Designing a minibinder against a flavodoxin

A protein surface that mixes oily and charged groups poses a double problem: a binder must shield hydrocarbon from water without stranding polar atoms that water would otherwise satisfy. This site, on a flavodoxin from a Mollicutes bacterium, was such a surface, made largely of loops bearing aromatic and aliphatic side chains alongside lysine and glutamate.

Target sequence: MKIGIVVYSQTGNTLSVASKLYEELKQEGNKVSLIRVEAKRSIKQNVFEIIKTPNVEEYDIIVFASFVEAFRLNPVMKKYLENIETLKNKNIFVFITQMLPYTWLGGNQTLKQTINICEQKEGNIIGSGIINWKNKLRDEKTHDLIDKIVSQLKGIKQHEKKH

Starting binder, a helical protein of 71 residues: SNPRDDYIILNIAALLKAYKKSSGKVRDIIRDVIKDGMKDLKTPEARQEAVDYLRDNYPDLLPVLEEVMAQ

The two are predicted to dock like this:
């Protein structure tokens, strides 16, 4: 089973979570890759060009990771996901980070938006999560998210043997 | 400007839009989040960038920011 963690991160917050997940999955003996979407952007002018568009066809499991921007999925990750031809037969976990402390300030909407794009591409959503970067319990919530992902991937391996 | 400040500025614009549509306790929470966002712009230059961004792109939000910061 090949696992791809595909991250778009601008300030490093999302990347730091994705990197911790990568190390945990690798320590557990998984075939895992940490791959970045890269773009050149003028953030305030909302002009960008995606310069790295990772191909995800080789992965059985994909973790898509990005961040909330102004109450929605940032436009770089949105365009990257929309340009994927298909996610058929992929098991997908989605997580986002948000700077704002409350999930009702854009986080919930962004997560729904991201999941919807993946489902339109026929991806199978196995779980999701939000990390509020200003939450006092951020480190605990990050460990909880990583443990949730690791646990779900173990469950998929066990269910594969039953099919 | 740096990406962190730009990201904060975009959030402040979105929060100001939400503030205008809100009332009661939700409005008070959004006000405090806006104030924290302005503090996270660590320099007078960064805070001026937020003002300039609003003036150029959302001029109707600039009086709302002034109201929030006066509270």
């Amino acid at each position: 089973m090949k696992i791809g963690i595909v991250v778009y991160s601008q300030t490093g917050n999302t990347l730091s979570v994705a990197s911790k997940l990568y190390e945990e999955l690798k320590q557990e003996g998984n075939k895992v890759s940490l791959i970045r979407v890269e773009a050149k952007r003028s953030i305030k002018q909302n002009v960008f060009e995606i310069i790295k568009t990772p191909n995800v066809e080789e992965y059985d499991i994909i973790v898509f990771a990005s961040f909330v921007e102004a109450f929605r999925l940032n436009p770089v990750m949105k365009k990257y996901l929309e340009n994927i031809e298909t996610l058929k037969n992929k098991n997908i976990f989605v997580f986002i980070t948000q700077m704002l402390p409350y999930t009702w300030l854009g986080g919930n909407q962004t997560l729904k938006q991201t999941i919807n794009i993946c489902e339109q591409k026929e991806g199978n959503i196995i779980g999701s999560g939000i990390i509020n970067w200003k939450n006092k319990l951020r480190d605990e919530k990050t460990h909880d998210l990583i443990d949730k992902i690791v646990s779900q991937l173990k469950g998929i391996k066990q269910h594969e043997k039953k099919h | 400007s740096n990406p962190r400040d730009d990201y904060i500025i975009l959030n402040i614009a979105a929060l100001l839009k939400a503030y205008k549509k809100s009332s009661g306790k939700v409005r008070d929470i959004i006000r405090d989040v806006i104030k924290d966002g302005m503090k996270d712009l660590k320099t007078p230059e960064a805070r001026q960038e937020a003002v300039d961004y609003l003036r150029d792109n959302y001029p109707d939000l600039l009086p709302v920011l002034e109201e929030v910061m006066a509270q």

The structures and the effects of each sequence change were computed rather than measured. Every variant was built on the best design so far and compared with it. Replacements always refer to the binder, and target residues are identified as such.

The first variant combined N11->M and L15->E in helix 1. N11 had hydrogen-bonded to the backbone of target A70 and touched target L100, while L15 had rested against target F71, L100 and L105. Engineered into the starting design, the pair was predicted to loosen binding greatly and was discarded. No reliable complex emerged. Burying a carboxylate among oily side chains is costly, which made E15 a plausible culprit, though M11 could have contributed.

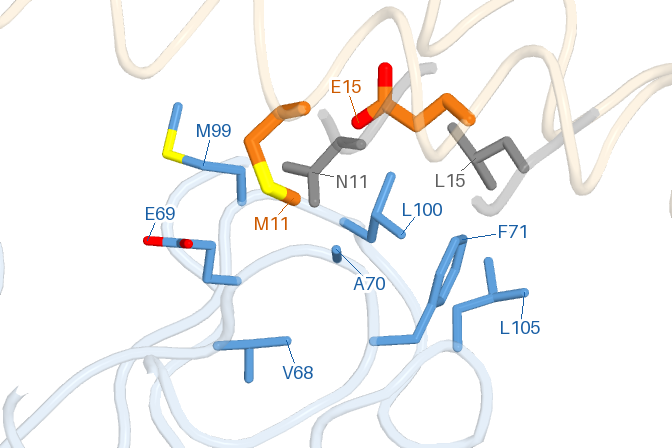
N11->M and L15->E near target A70, F71, L100 and L105, with old side chains gray, new ones orange and target residues blue. Dashes in these pictures mark polar contacts in a single prediction; the description keeps to bonds found in a majority of the models.

N11->W was next paired with D40->R, replacing both the hydrogen-bonding asparagine and a helix 2 aspartate that formed a salt bridge with target K134. In the model, these replacements strongly disfavored binding and were dropped. W11 lay against target A70, M99 and L100 without the hydrogen bond, and R40 put a positive charge beside the lysine. Repulsion may have added to the cost of fitting a large ring.

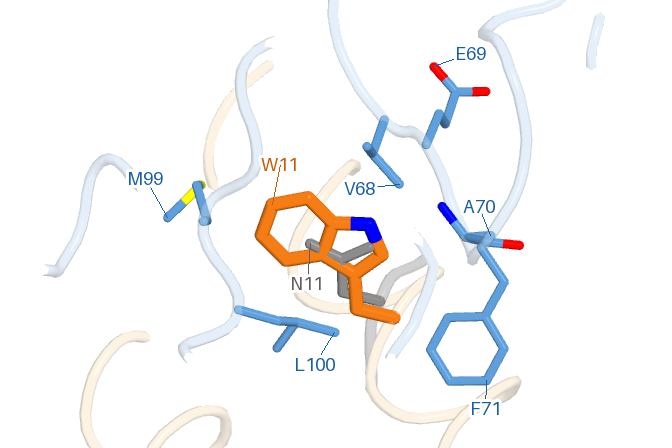
N11->W beside target A70, M99 and L100.

L10->E and V33->A altered a leucine touching target I43 and E69 and a valine touching target P101, Y102 and L105. This variant was predicted to be sharply affinity-lowering and was set aside. Its placement on the target was too uncertain to interpret, but a glutamate could have repelled target E69, and alanine offered less surface for packing.

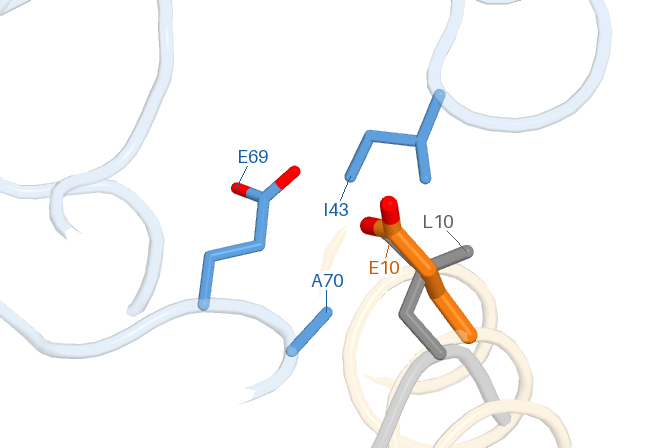
L10->E near target I43, E69 and A70.

L10->V with N11->W changed the neighbors that had reached target I43 and E69, and A70 and L100, respectively. Adding them was expected to make binding much weaker, so neither was kept. V10 touched target I43 and K44, and W11 spread across target residues V68 to F71 and L100. Binder L15 and V33 both lost target L105, suggesting that the ring had displaced existing packing.

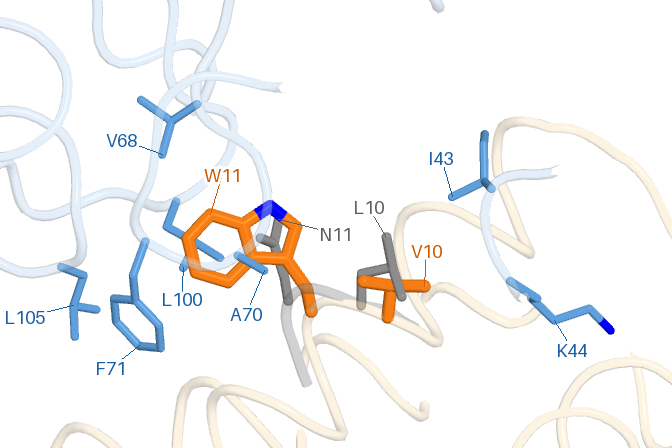
L10->V and N11->W with target I43, K44, A70, F71 and L100.

N11->D and L15->M revisited the hydrogen bond to target A70 and the leucine lying against target F71, L100 and L105. Together they preserved predicted binding, and the starting design stayed in place. D11 kept the asparagine's contacts, and M15 held F71 and L100, although binder Y7 shifted away from target V68 and M99. Similar size at 11 and an oily chain at 15 probably explained the tolerance.

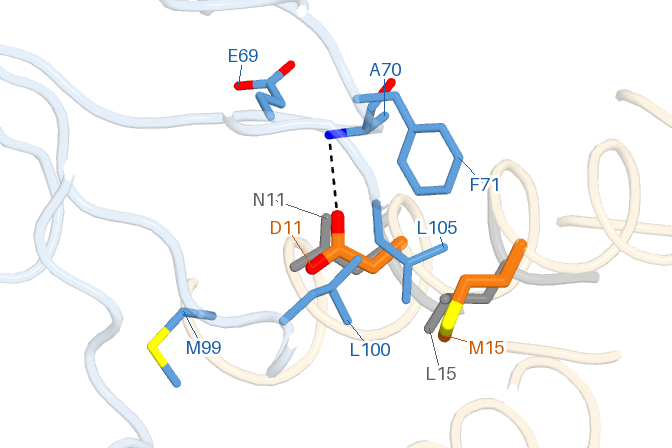
N11->D and L15->M near target A70, F71, L100 and L105.

L15->S and I30->T introduced hydroxyls at that same leucine and at an isoleucine touching target W104. The replacements heavily disfavored computed binding and were abandoned. No dependable binding arrangement was found, perhaps because smaller, polar side chains covered this hydrophobic patch poorly.

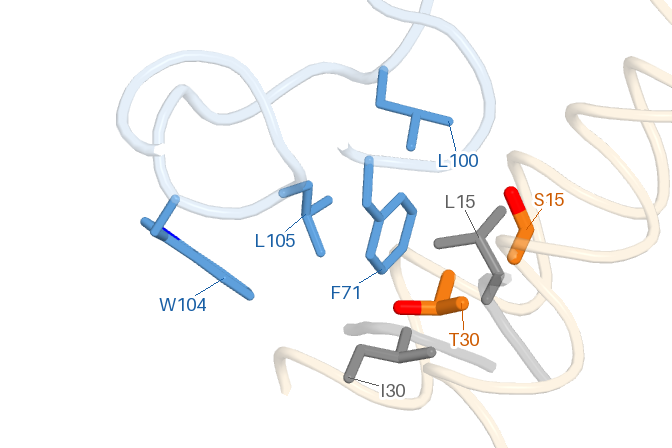
L15->S and I30->T near target F71, L100, W104 and L105.

V26->T and G37->L both lay in helix 2, where the valine had touched target W104 and the glycine had made no consistent contact. The variant was predicted to be affinity-enhancing and became the best design so far. T26 still met W104, while L37 reached target L100 and K134. Binder I30 picked up target L105 and binder D36 paired with K134, although the hydrogen bond from N11 and the contact between V33 and L105 disappeared. Leucine plausibly filled empty space and steadied the helix, but its effect was not separated from the threonine's.

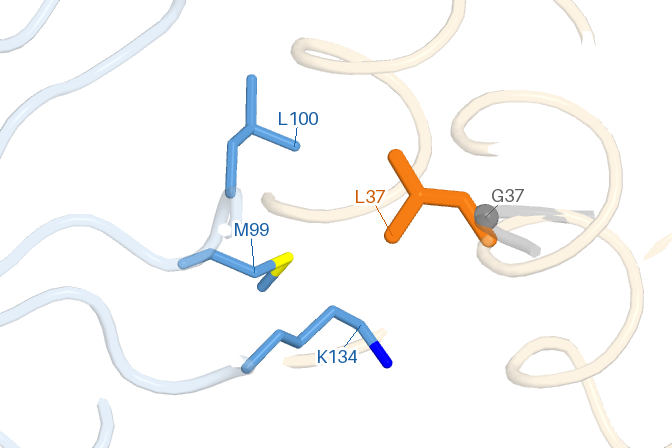
G37->L beside target M99, L100 and K134.

D6->M and T26->L followed. D6 had touched target I43 and formed a salt bridge with target K44, and T26 had sat against target W104. Adding the pair was expected to make binding weaker, and it was not retained. Both new side chains kept those neighbors, but the salt bridge was gone, binder Y53 left K44, and binder I30 left target W104 and L105. Extra hydrocarbon apparently could not repay those losses.

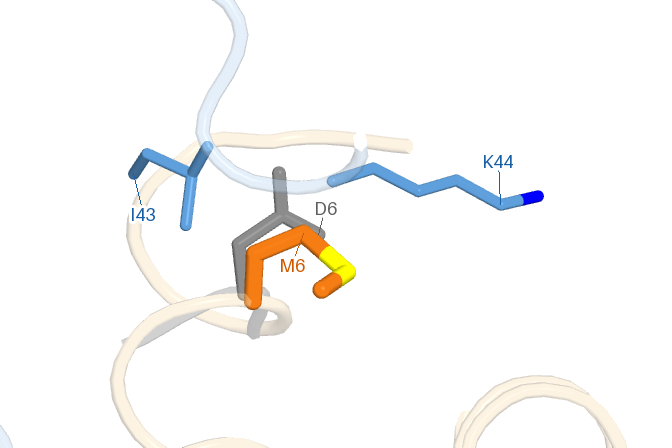
D6->M next to target I43 and K44.

L10->V returned with A18->T, at positions that had touched target I43 and E69, and target F71, respectively. Built into the best design so far, they preserved modelled binding and were not adopted. V10 met target I43 and K44, and T18 stayed on F71. Valine's acceptability here pointed toward W11 as the trouble in their earlier pairing, although the surrounding design had changed.

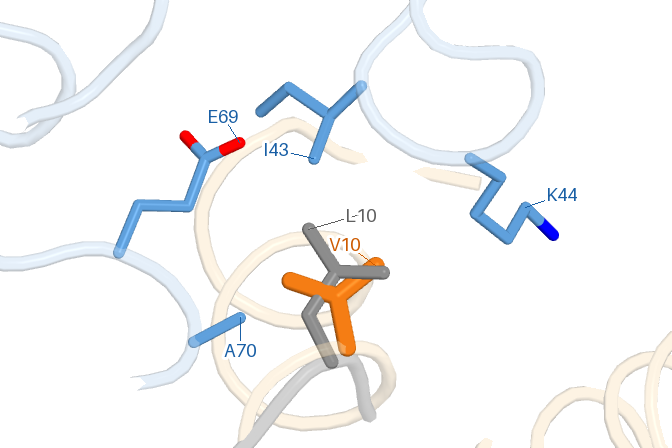
L10->V among target I43, K44, E69 and A70.

L15->F and V33->A changed the leucine on target F71, L100 and L105 and the valine on target P101 and Y102. They strongly disfavored predicted binding and were discarded. F15 lost L105, A33 touched only L100, and binder D6 lost its salt bridge to target K44. Both variants containing A33 had fared badly, hinting that valine's bulk mattered, though a rigid ring at 15 might also have fitted poorly.

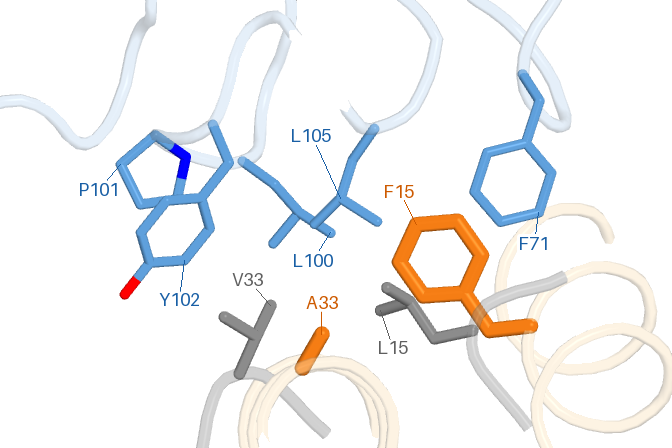
L15->F and V33->A against target F71, L100, P101, Y102 and L105.

I9->S and L37->M replaced an isoleucine that only grazed target K44 and the leucine on target L100 and K134. The variant was computed to be affinity-lowering and was dropped. S9 remained marginal, while M37 lay against target M99 and L100. Binder D36 lost its pairing with K134, so leucine may have organized this edge better, although serine could also have weakened helix 1.

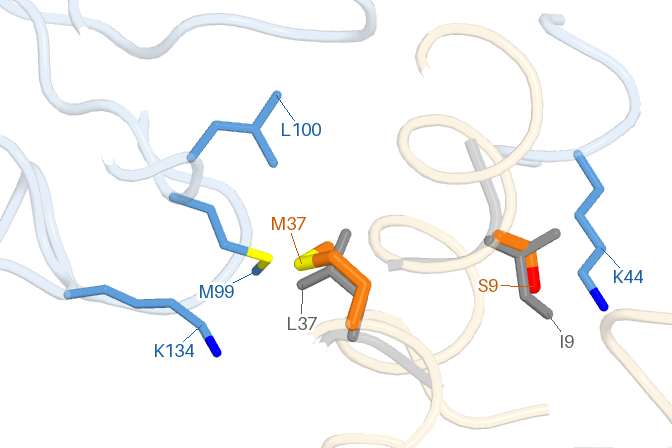
I9->S and L37->M with target K44, M99, L100 and K134.

L10->K and I29->K put lysines where aliphatic residues had touched target I43 and E69, and target Y102 and W104, respectively. Adding them was expected to make binding about the same, and they were not kept. K10 formed a salt bridge with E69 and a hydrogen bond to the I43 backbone, possibly offset by its closeness to positively charged target R41. K29 still lay on both rings, presumably through its hydrocarbon stem.

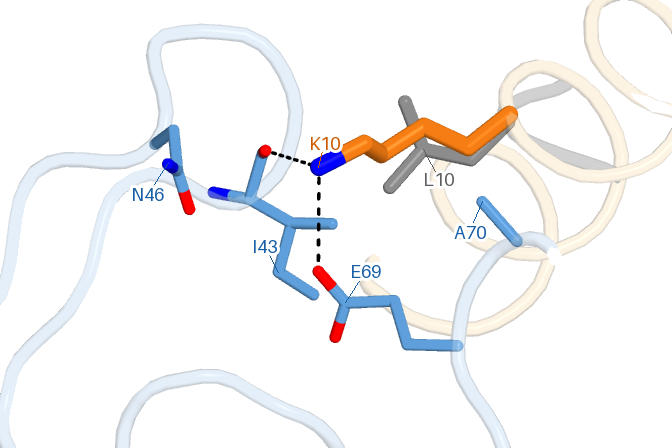
L10->K near target I43 and E69.

Y7->Q came with E67->K. The tyrosine had contacted target F67, V68, E69 and M99 and hydrogen-bonded to the V68 backbone, whereas binder E67, in helix 4, had no regular partner on the target. Once introduced, the pair tightened predicted binding, giving a new best design so far. Q7 hydrogen-bonded to target Q10 and E69, and K67 stayed out of contact. A compact amide probably suited this polar spot better than a ring, though an indirect effect of K67 could not be excluded.

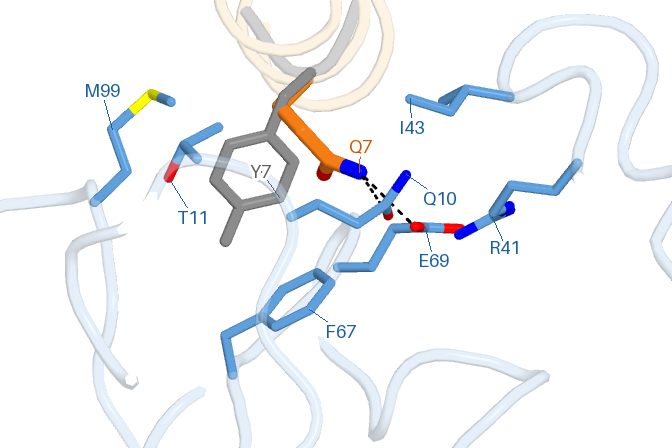
Y7->Q among target Q10, F67, E69 and M99.

R4->E and K39->S altered an arginine that brushed target T11 and M99 and a lysine with no lasting contact. They had a neutral influence on modelled binding and were left out. Neither new residue engaged the target any further, consistent with both positions being peripheral.

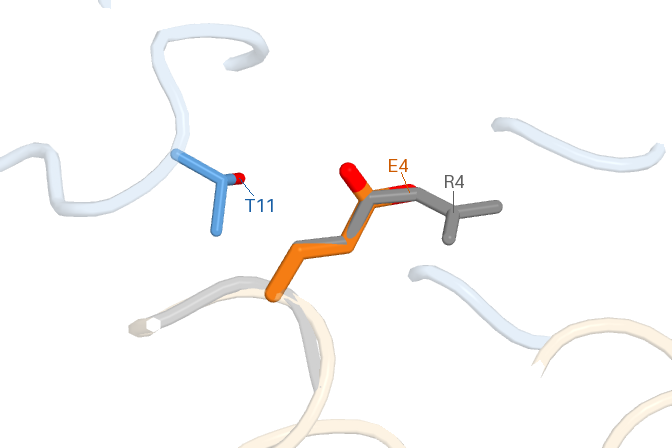
R4->E beside target T11.

I9->E was then combined with N11->W. I9 had skimmed target K44, and N11 now touched only target L100. The variant was predicted to be affinity-preserving and was not carried forward. E9 made a salt bridge with K44, and W11 covered target V68 to F71, M99 and L100, while binder I30 lost target W104 and L105. Tryptophan was therefore tolerable in some settings, perhaps thanks to the new salt bridge or the replacements already adopted.

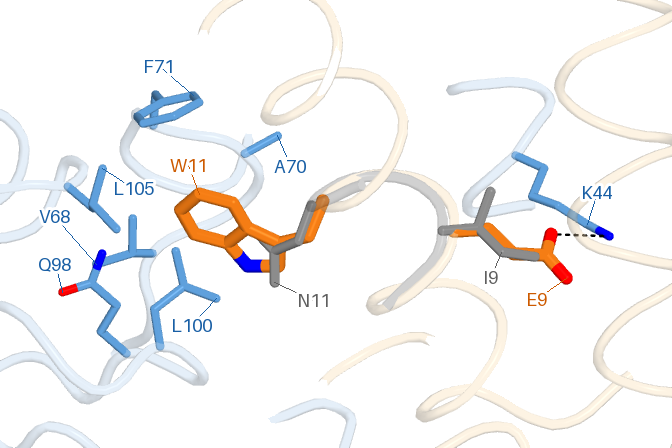
I9->E and N11->W with target K44, V68, A70, F71 and L100.

S1->Q and Y53->Q changed the terminal serine, which scarcely reached target K44, and a helix 3 tyrosine that lay against it. Adding them was expected to make binding weaker, so they were dropped. Q1 only brushed target R41 and S42, Q53 only brushed target I43, and binder D6 lost its salt bridge. The tyrosine may have helped hold K44 in position.

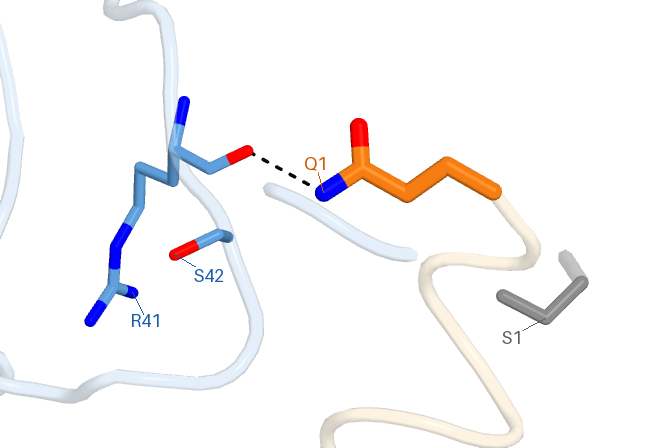
S1->Q near target R41 and S42, with the old binder overlaid on the new pose.

D36->N and E49->K replaced acids that had formed salt bridges with target K134 and K44, respectively. In the best design so far, they preserved computed binding and were not adopted. Neither new residue held a contact, and binder D6 also let go of K44. The contacts did not readily explain this tolerance, although exposed salt bridges often contribute little.

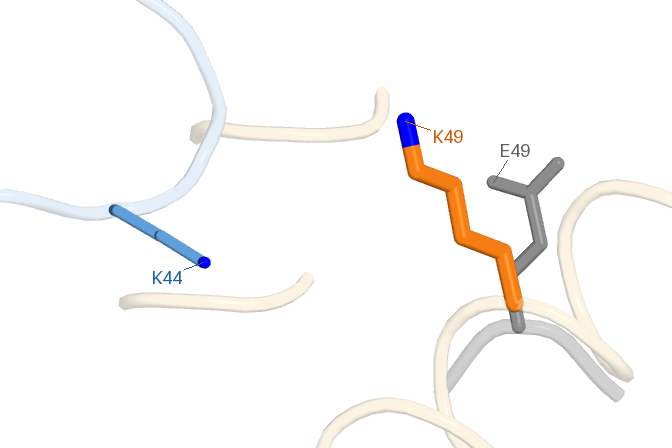
E49->K near target K44.

The best design overall carried Y7->Q, V26->T, G37->L and E67->K. It had a confidently modelled interface and was predicted to bind far better than the start.

Final binder: SNPRDDQIILNIAALLKAYKKSSGKTRDIIRDVIKDLMKDLKTPEARQEAVDYLRDNYPDLLPVLEKVMAQ

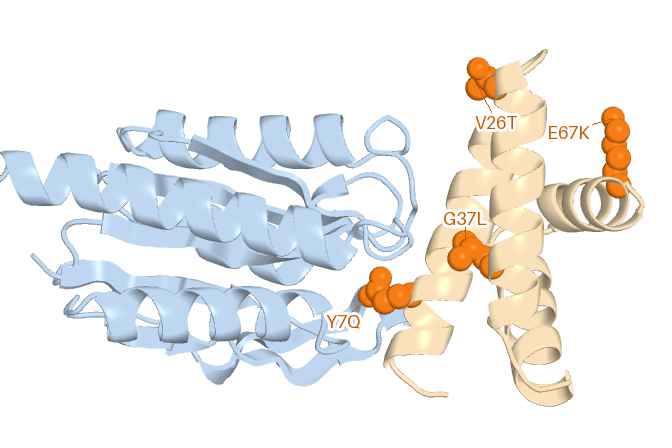
The final complex, with the target pale blue, the binder pale orange and side chains that differ from the start shown as orange spheres.

The predictions favored a hydrophobic center over target F71, L100, P101, Y102, W104 and L105, supplied by binder A14, L15, A18, I30, V33 and L37. They favored leucine at 15, with methionine tolerated, valine at 33 and leucine at 37. Nearer the edge, threonine suited position 26, and position 29 accepted a lysine. On the polar side, they favored a glutamine at 7 facing target Q10 and E69, with Y53 and D6 around target K44 and D40 near target K134, although several salt bridges proved dispensable in the model.

Changes to avoid, on these predictions, were polar residues or a ring at 15, alanine at 33, glutamate at 10 and arginine at 40. Asparagine or aspartate was the safer choice at 11, where tryptophan added contacts without ever improving a design. Because every variant changed two residues, these preferences remained inferences from pairs.